Sequence edits in a nanobody against an ASCH domain-containing protein from Microbacterium

The target was an ASCH domain-containing protein from Microbacterium, and the sequence used may be one domain of it.

Target sequence: MTRALFISIKPRYARAILEGRKTVEVRRRFPTVPPGTTVVLYSSSPERAIVGTVRLKHTSRMAPDRVWALHSEAIDIAEEALGQYLEGADASTLLEVEDPRPWVRPVPLEVLRALLGVEPPQSFRYLNPEQVDVITRSGADET

The binder was a nanobody of 113 residues, numbered sequentially along the chain shown rather than by an antibody scheme.

Starting nanobody sequence: QVQLQESGGGLVQAGGSLRLSCAASGNTSILRLMGWYRQAPGKEREFVAAIWRDGFTFYADSVKGRFTISRDNAKNTVYLQMNSLKPEDTAVYYCASMFEGYWGQGTQVTVSS

In the starting model, the nanobody sat against a loop of the target running through Arg105, Pro106 and Pro108, the helix that follows it (Glu110, Val111, Ala114, Leu115), Ala49 on a nearby strand, and Ser138 near the C-terminus. The site was therefore largely nonpolar, with charge at Arg105 and Glu110. From the binder, Leu33 in CDR1 lay on Pro108, and the framework residues Tyr37 and Phe47 covered Glu110 and the Val111/Ala114 surface. CDR2 supplied Trp52, Asp54, Phe56 and Phe58, while CDR3 supplied Phe99. Everything reported here is computed: a structure prediction model's view of the interface, not a laboratory assay, settled each outcome. Each variant was built on the current lead and replaced it only if it ranked better.

The first variant carried Leu33→Arg in CDR1. Leu33 had rested its nonpolar side chain on the target's Pro108. By the model, the variant was far less likely to bind, and the starting design stayed the current lead. No reliable placement was predicted for Arg33. The likely reason is that a charged side chain is a poor substitute for a greasy one against proline.

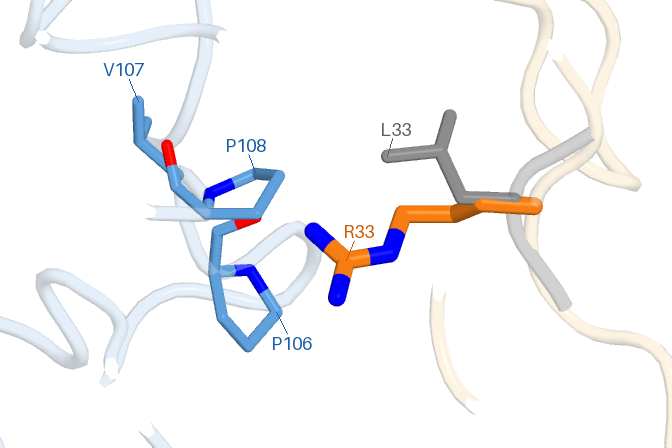
Close-up of Leu33→Arg, laid onto the earlier design's pose, with the old side chain in gray, the new one in orange and the target's Pro106, Val107 and Pro108 in blue. Dashes in these pictures mark polar contacts in a single prediction; only those that persist from model to model count as bonds in the text.

The next variant was Phe58→Asn/Met98→Ile. Phe58, in CDR2, had covered the target's Val111, Leu115 and Ser138; Met98, in CDR3, had only light contact with Pro108, Glu110 and Val111. The pair was predicted to destabilize the complex strongly, so the lead was unchanged. Neither new residue was placed with confidence. Asn58 is smaller and more polar than phenylalanine, which probably suited Val111 and Leu115 poorly, although the share owed to Ile98 cannot be separated.

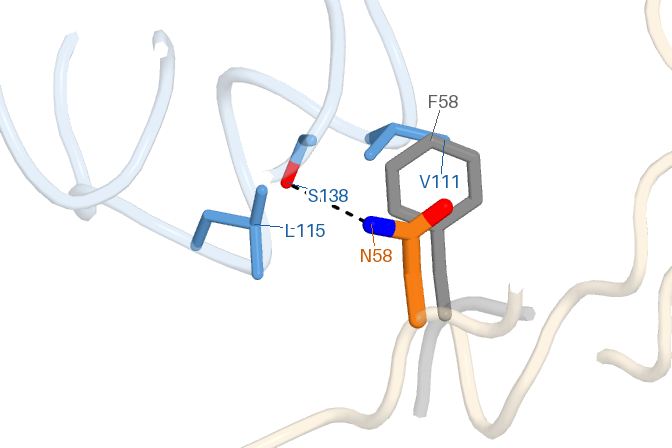
Close-up of Phe58→Asn, with the target's Val111, Leu115 and Ser138.

Asp54→Glu/Phe58→Met followed, both in CDR2. Asp54 had formed a salt bridge with the target's Arg105, and Phe58 had the contacts just described. This variant ranked far worse, and the starting design remained the lead. The model gave no dependable position for either replacement. Glutamate keeps the negative charge and methionine stays nonpolar, so charge and greasiness alone do not account for the result; loss of the aromatic ring at position 58 may have contributed.

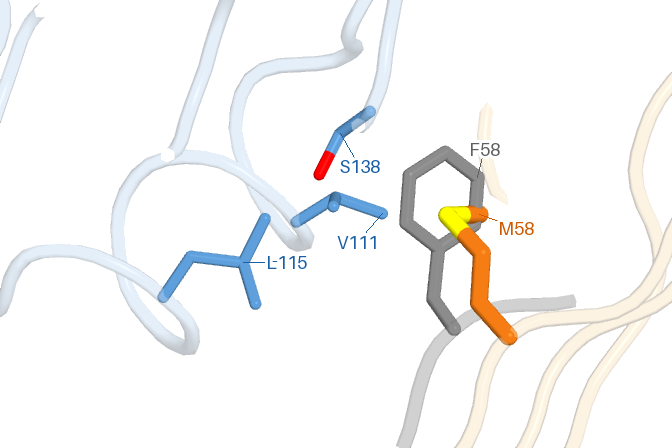
Close-up of Phe58→Met, with the target's Val111, Leu115 and Ser138.

Trp52→Gln/Tyr59→Leu also fell within CDR2. Trp52 had spread over the target's Arg105 and Pro106, whereas Tyr59 had made only slight contact with Leu115. The pair was predicted to be strongly deleterious and was not carried forward. With no trustworthy pose, its new contacts could not be read. A plausible cause is the loss of the broad tryptophan surface at Arg105 and Pro106, but the two edits were not tested apart.

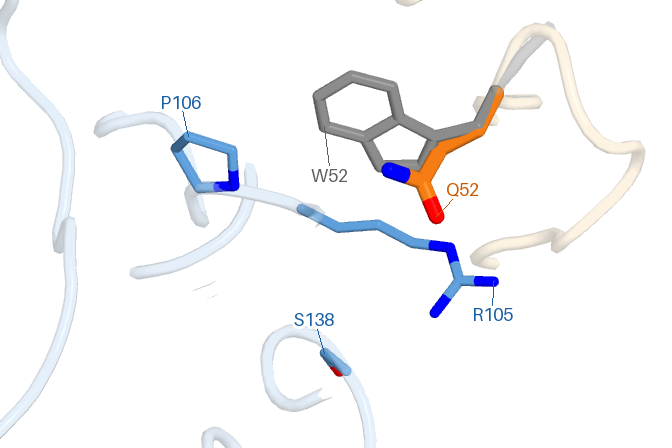
Close-up of Trp52→Gln, laid onto the earlier design's pose, with the target's Arg105, Pro106 and Ser138.

Asp54→Tyr was then made alone, at the residue paired with the target's Arg105 through a salt bridge. By the model, this variant was far less likely to bind, and the lead stood. Tyr54 had no confidently predicted position. Since tyrosine carries no negative charge, the simplest inference is that Arg105 lost its charged partner.

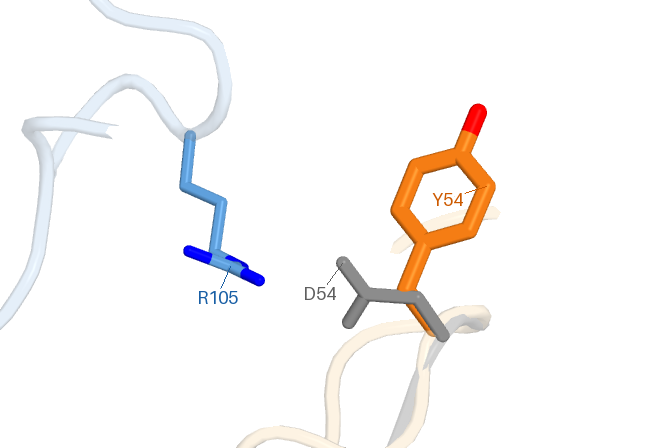
Close-up of Asp54→Tyr, laid onto the earlier design's pose, with the target's Arg105.

Phe56→His/Phe99→Val changed one aromatic residue in CDR2 and one in CDR3. Phe56 had lain against the target's Arg105 and Ser138, and Phe99 against Ala49 and Pro108. The complex was predicted to be strongly destabilized, leaving the starting design in place. The interface could not be modelled reliably. Both edits reduced nonpolar aromatic surface, which may explain the result, though not how much each contributed.

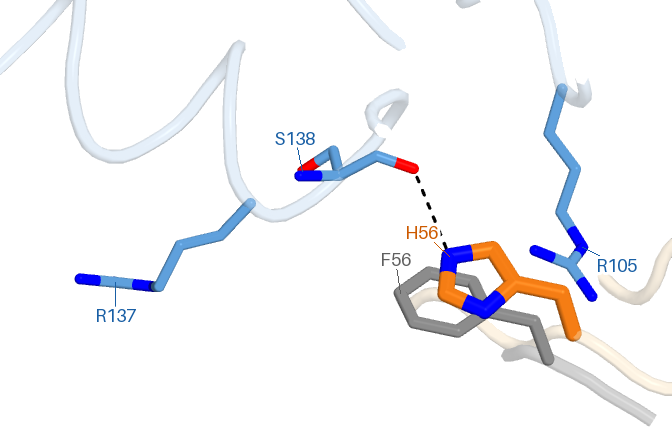
Close-up of Phe56→His, with the target's Arg105, Arg137 and Ser138.

Asp54→Glu/Met98→Phe combined the longer acid at the Arg105 salt bridge with a larger nonpolar side chain at position 98, where methionine had lightly touched the target's Pro108, Glu110 and Val111. The variant ranked far worse and was set aside. Neither residue received a confident placement. The greater length of glutamate may have disturbed the pairing with Arg105, but the bulk of Phe98 is an equally open explanation.

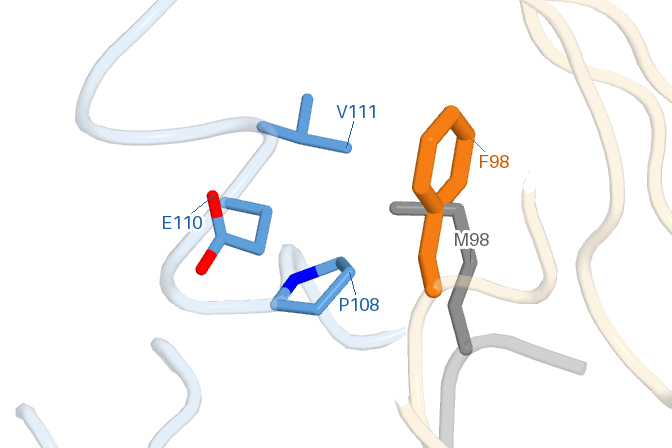
Close-up of Met98→Phe, with the target's Pro108, Glu110 and Val111.

Phe99→Ile was a single edit in CDR3, at the residue that had covered the target's Ala49 and Pro108. It was predicted to be deleterious, plainly rather than drastically, and the lead did not change. Ile99 could not be positioned with confidence. Isoleucine is nonpolar but lacks an aromatic ring, so the flat surface of phenylalanine was probably part of what mattered.

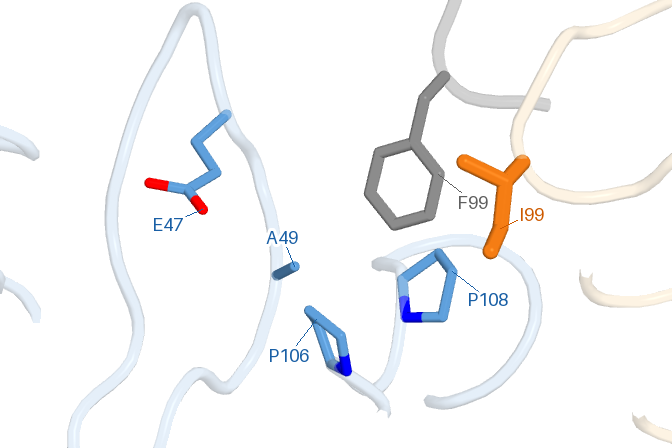
Close-up of Phe99→Ile, with the target's Glu47, Ala49, Pro106 and Pro108.

Leu33→Asn/Phe56→Ser placed small polar side chains in CDR1 and CDR2. The old residues had met the target's Pro108 (Leu33) and its Arg105 and Ser138 (Phe56). By the model, the pair was far less likely to bind, and it was dropped. No firm pose emerged for either residue. Loss of nonpolar surface at both places is the likely reason, without a means of dividing the effect.

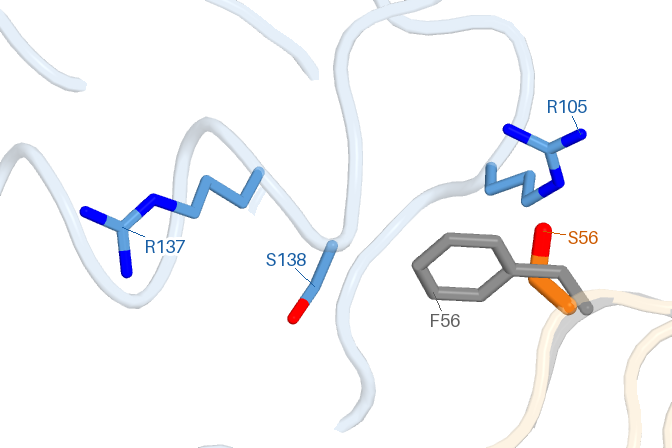
Close-up of Phe56→Ser, laid onto the earlier design's pose, with the target's Arg105, Arg137 and Ser138.

Phe99→Tyr returned to the CDR3 residue resting on the target's Ala49 and Pro108. This edit was predicted to be neutral, so the starting design was retained. The pose itself differed: Tyr99 now lay against Arg105, Pro108 and Val111, and its side chain hydrogen-bonded to the backbone of Ser138, while the contact with Ala49 was gone. One set of contacts appears to have been exchanged for another of similar predicted worth.

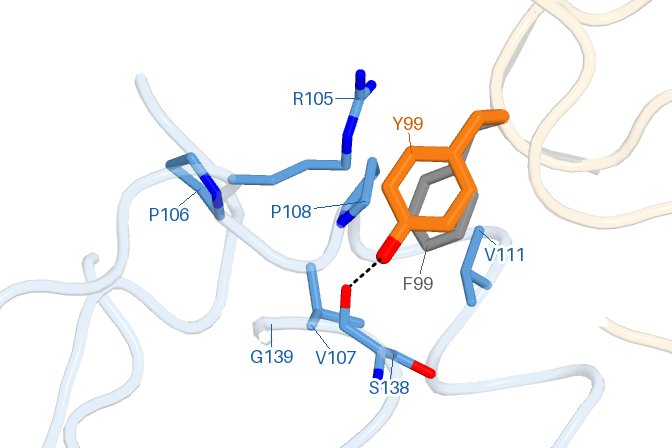
Close-up of Phe99→Tyr, with the old binder laid onto the new pose and the target's Arg105, Pro106, Val107, Pro108, Val111, Ser138 and Gly139.

Phe58→Tyr was also made alone, in CDR2, where phenylalanine had covered the target's Val111, Leu115 and Ser138. The variant ranked better than the starting design and became the current lead. Tyr58 kept the same three neighbors, so the contact list does not itself explain the gain. Tyrosine preserves the aromatic ring and adds a polar hydroxyl, which may suit a patch that includes a serine.

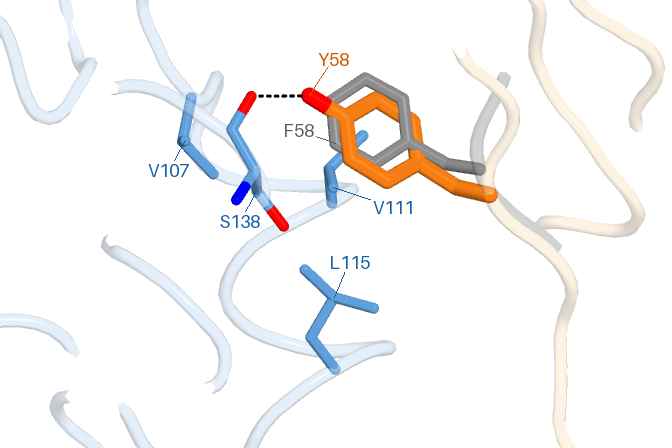
Close-up of Phe58→Tyr, with the target's Val107, Val111, Leu115 and Ser138.

Phe56→Ala was tried on this Tyr58 lead. In the lead, Phe56 lay against the target's Arg105, Arg137 and Ser138. Its replacement was predicted to destabilize the complex strongly, and the lead was kept. Ala56 had no well-defined predicted position. With no other edit present, the result points to the large side chain of Phe56, most of which alanine removes.

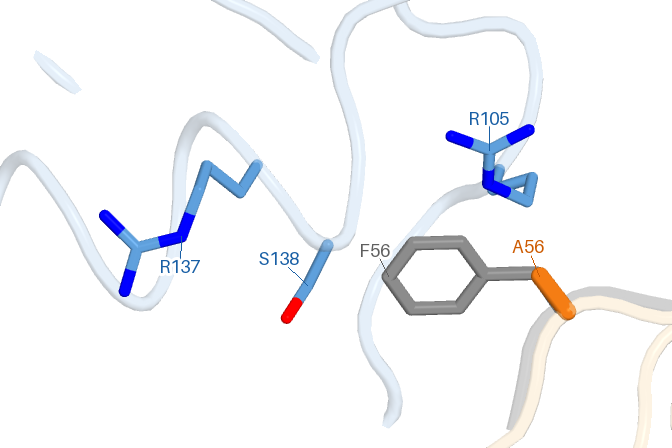
Close-up of Phe56→Ala, laid onto the earlier design's pose, with the target's Arg105, Arg137 and Ser138.

Phe56→Val/Phe99→Thr altered the same CDR2 residue together with Phe99, which in this lead covered the target's Pro106 and Pro108. The pair was predicted to be strongly deleterious, and the Tyr58 design remained the lead. Neither side chain was modelled with confidence. Both replacements are smaller and lack a ring, a probable cause, though their separate effects are unknown.

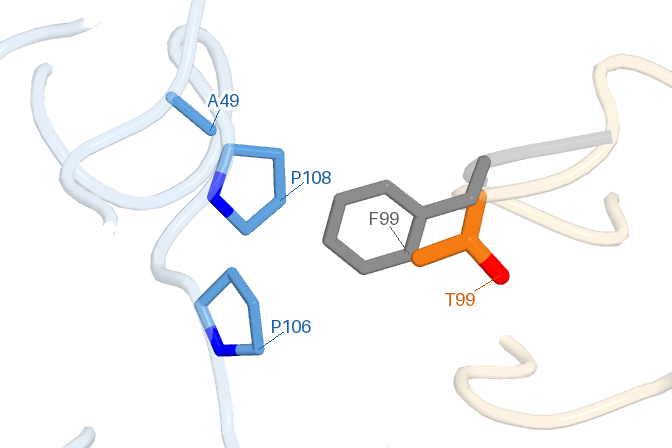
Close-up of Phe99→Thr, laid onto the earlier design's pose, with the target's Ala49, Pro106 and Pro108.

Arg32→Leu/Met98→Arg removed a positive charge from CDR1 and introduced one in CDR3. Arg32 had made only marginal contact with the target's Val104 and Pro106, and Met98 had rested on Val111. By the model, the variant was far more likely to bind, and it became the current lead, carrying Leu32, Tyr58 and Arg98. Leu32 had no steady target contact. Arg98 formed a salt bridge with Glu110, its side chain hydrogen-bonded to the backbone of Glu47 and Arg48, and it also lay against Pro108. The binder's Tyr37 gained a hydrogen bond to Glu110. Arg98 did sit near the like charge of Arg48, a possible cost. The pairing of opposite charges at Glu110 is the likeliest source of the gain, but the two edits were not separated.

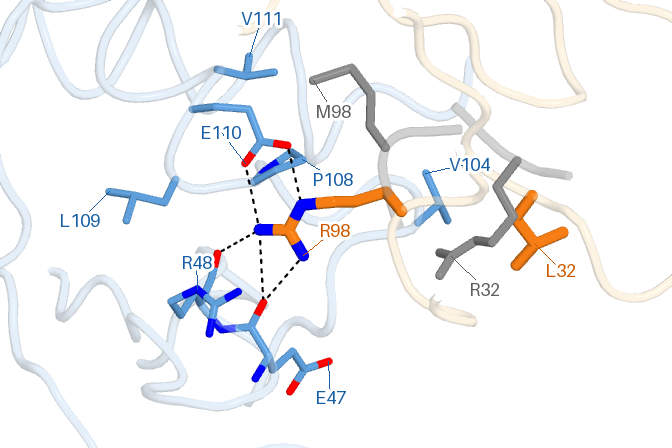
Close-up of Met98→Arg and Arg32→Leu, with the target's Glu47, Arg48, Val104, Pro108, Leu109, Glu110 and Val111.

Phe99→Glu was made on this lead, in which Phe99 covered the target's Glu47, Ala49 and Pro108. The variant ranked far worse, and the lead was unchanged. Glu99 was not placed reliably. A negative charge is poorly matched to nonpolar Ala49 and Pro108, and would probably also be repelled by Glu47.

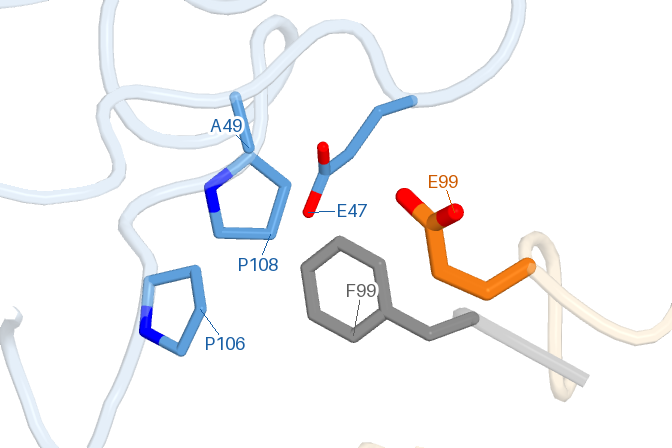
Close-up of Phe99→Glu, with the target's Glu47, Ala49, Pro106 and Pro108.

Asp54→Pro/Phe99→Leu affected both the salt bridge to the target's Arg105 and the CDR3 contact with Glu47, Ala49 and Pro108. The pair was predicted to destabilize the complex strongly and was not carried forward. The model offered no confident arrangement. Proline cannot supply the negative charge that paired with Arg105, a likely contributor, while the part played by Leu99 remains unresolved.

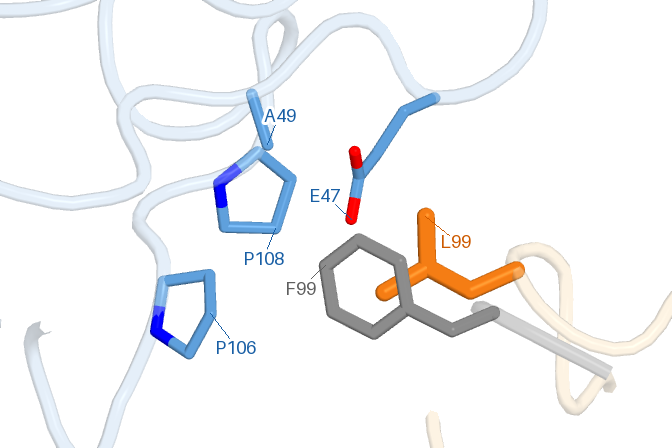
Close-up of Phe99→Leu, laid onto the earlier design's pose, with the target's Glu47, Ala49, Pro106 and Pro108.

Leu33→Phe/Phe99→Trp put larger aromatic side chains at two nonpolar positions. Leu33 had lain on the target's Pro108, and Phe99 on Glu47, Ala49 and Pro108. The variant was less likely to bind, by the model, and the lead stood. Here the contacts were readable: Phe33 reached Pro108 and Val111, Trp99 met Ala49, Pro106 and Pro108, and Tyr58 gained a hydrogen bond to the backbone of Ser138. These contacts do not explain the poorer ranking; the added bulk may have carried a cost they do not show.

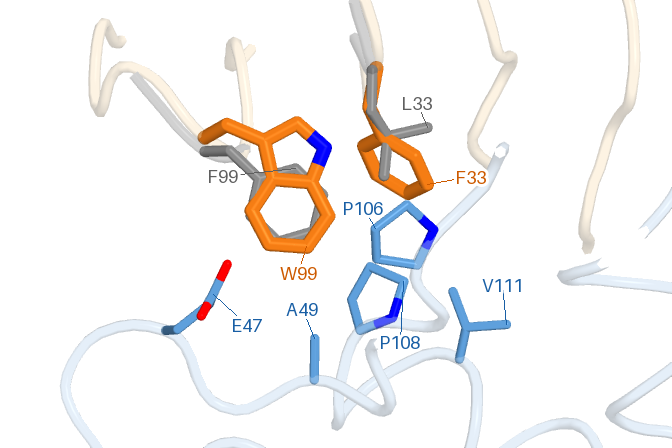
Close-up of Phe99→Trp and Leu33→Phe, with the target's Glu47, Ala49, Pro106, Pro108 and Val111.

Tyr59→Gly/Arg98→Thr changed a CDR2 residue in slight contact with the target's Ala114 and the CDR3 arginine bound to Glu110, Glu47 and Arg48. The pair was predicted to be strongly deleterious, and the lead was retained. Neither new residue had a dependable pose. Threonine is uncharged and could not keep the salt bridge to Glu110, which probably mattered, although Tyr59→Gly may have added to the loss.

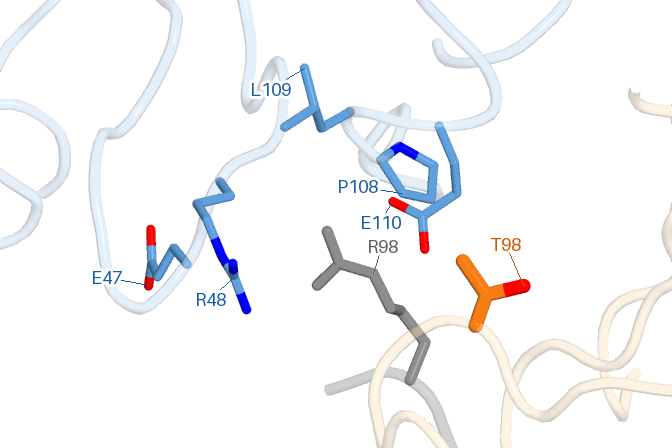
Close-up of Arg98→Thr, with the target's Glu47, Arg48, Pro108, Leu109 and Glu110.

The best design overall was thus the starting nanobody with Arg32→Leu, Phe58→Tyr and Met98→Arg. It ranked far better than the start, with moderate confidence in its predicted interface.

Final nanobody sequence: QVQLQESGGGLVQAGGSLRLSCAASGNTSILLLMGWYRQAPGKEREFVAAIWRDGFTYYADSVKGRFTISRDNAKNTVYLQMNSLKPEDTAVYYCASRFEGYWGQGTQVTVSS

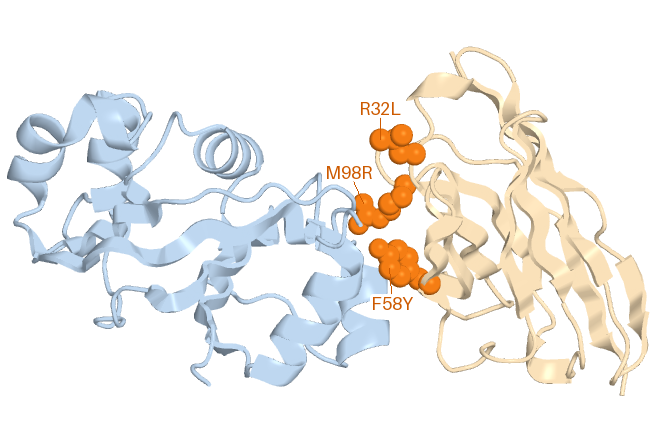
The whole final complex, with the target in pale blue, the binder in pale orange and the side chains that differ from the start as orange spheres.

Taken together, the predictions favored a binder that covers the target's proline-rich loop and neighboring helix with nonpolar and aromatic side chains, and answers its charges at a few defined points. Position 54 favored aspartate opposite Arg105: tyrosine alone ranked far worse, and glutamate and proline fared no better, though only alongside other edits. Position 98 favored arginine, which could pair with Glu110, but its gain arrived together with Arg32→Leu and its loss together with Tyr59→Gly, so the evidence is strong only in combination.

Position 56 favored phenylalanine against Arg105 and Ser138; alanine alone was heavily penalized, and histidine, serine and valine appeared only in poor pairs. Position 58 favored an aromatic ring with a hydroxyl, since tyrosine alone improved on phenylalanine, and the final model showed it hydrogen-bonded to Ser138. Position 99 favored phenylalanine beside Ala49 and Pro108. Tyrosine was equivalent when tested in the starting design, isoleucine was worse and glutamate far worse; the poor result with tryptophan came with a second edit, so a larger ring is doubtful rather than excluded.

Position 33 favored leucine on Pro108, with arginine clearly disfavored and asparagine and phenylalanine judged only in pairs. Trp52, over Arg105 and Pro106, also seems worth keeping, on the evidence of one paired variant. Tyr37 and Phe47 contributed modelled contacts but were never varied. What the predictions advise against is placing charge on the nonpolar patch, trimming the CDR2 aromatics, or removing the acid that faces Arg105. Whether any of these nanobodies binds in reality remains unknown.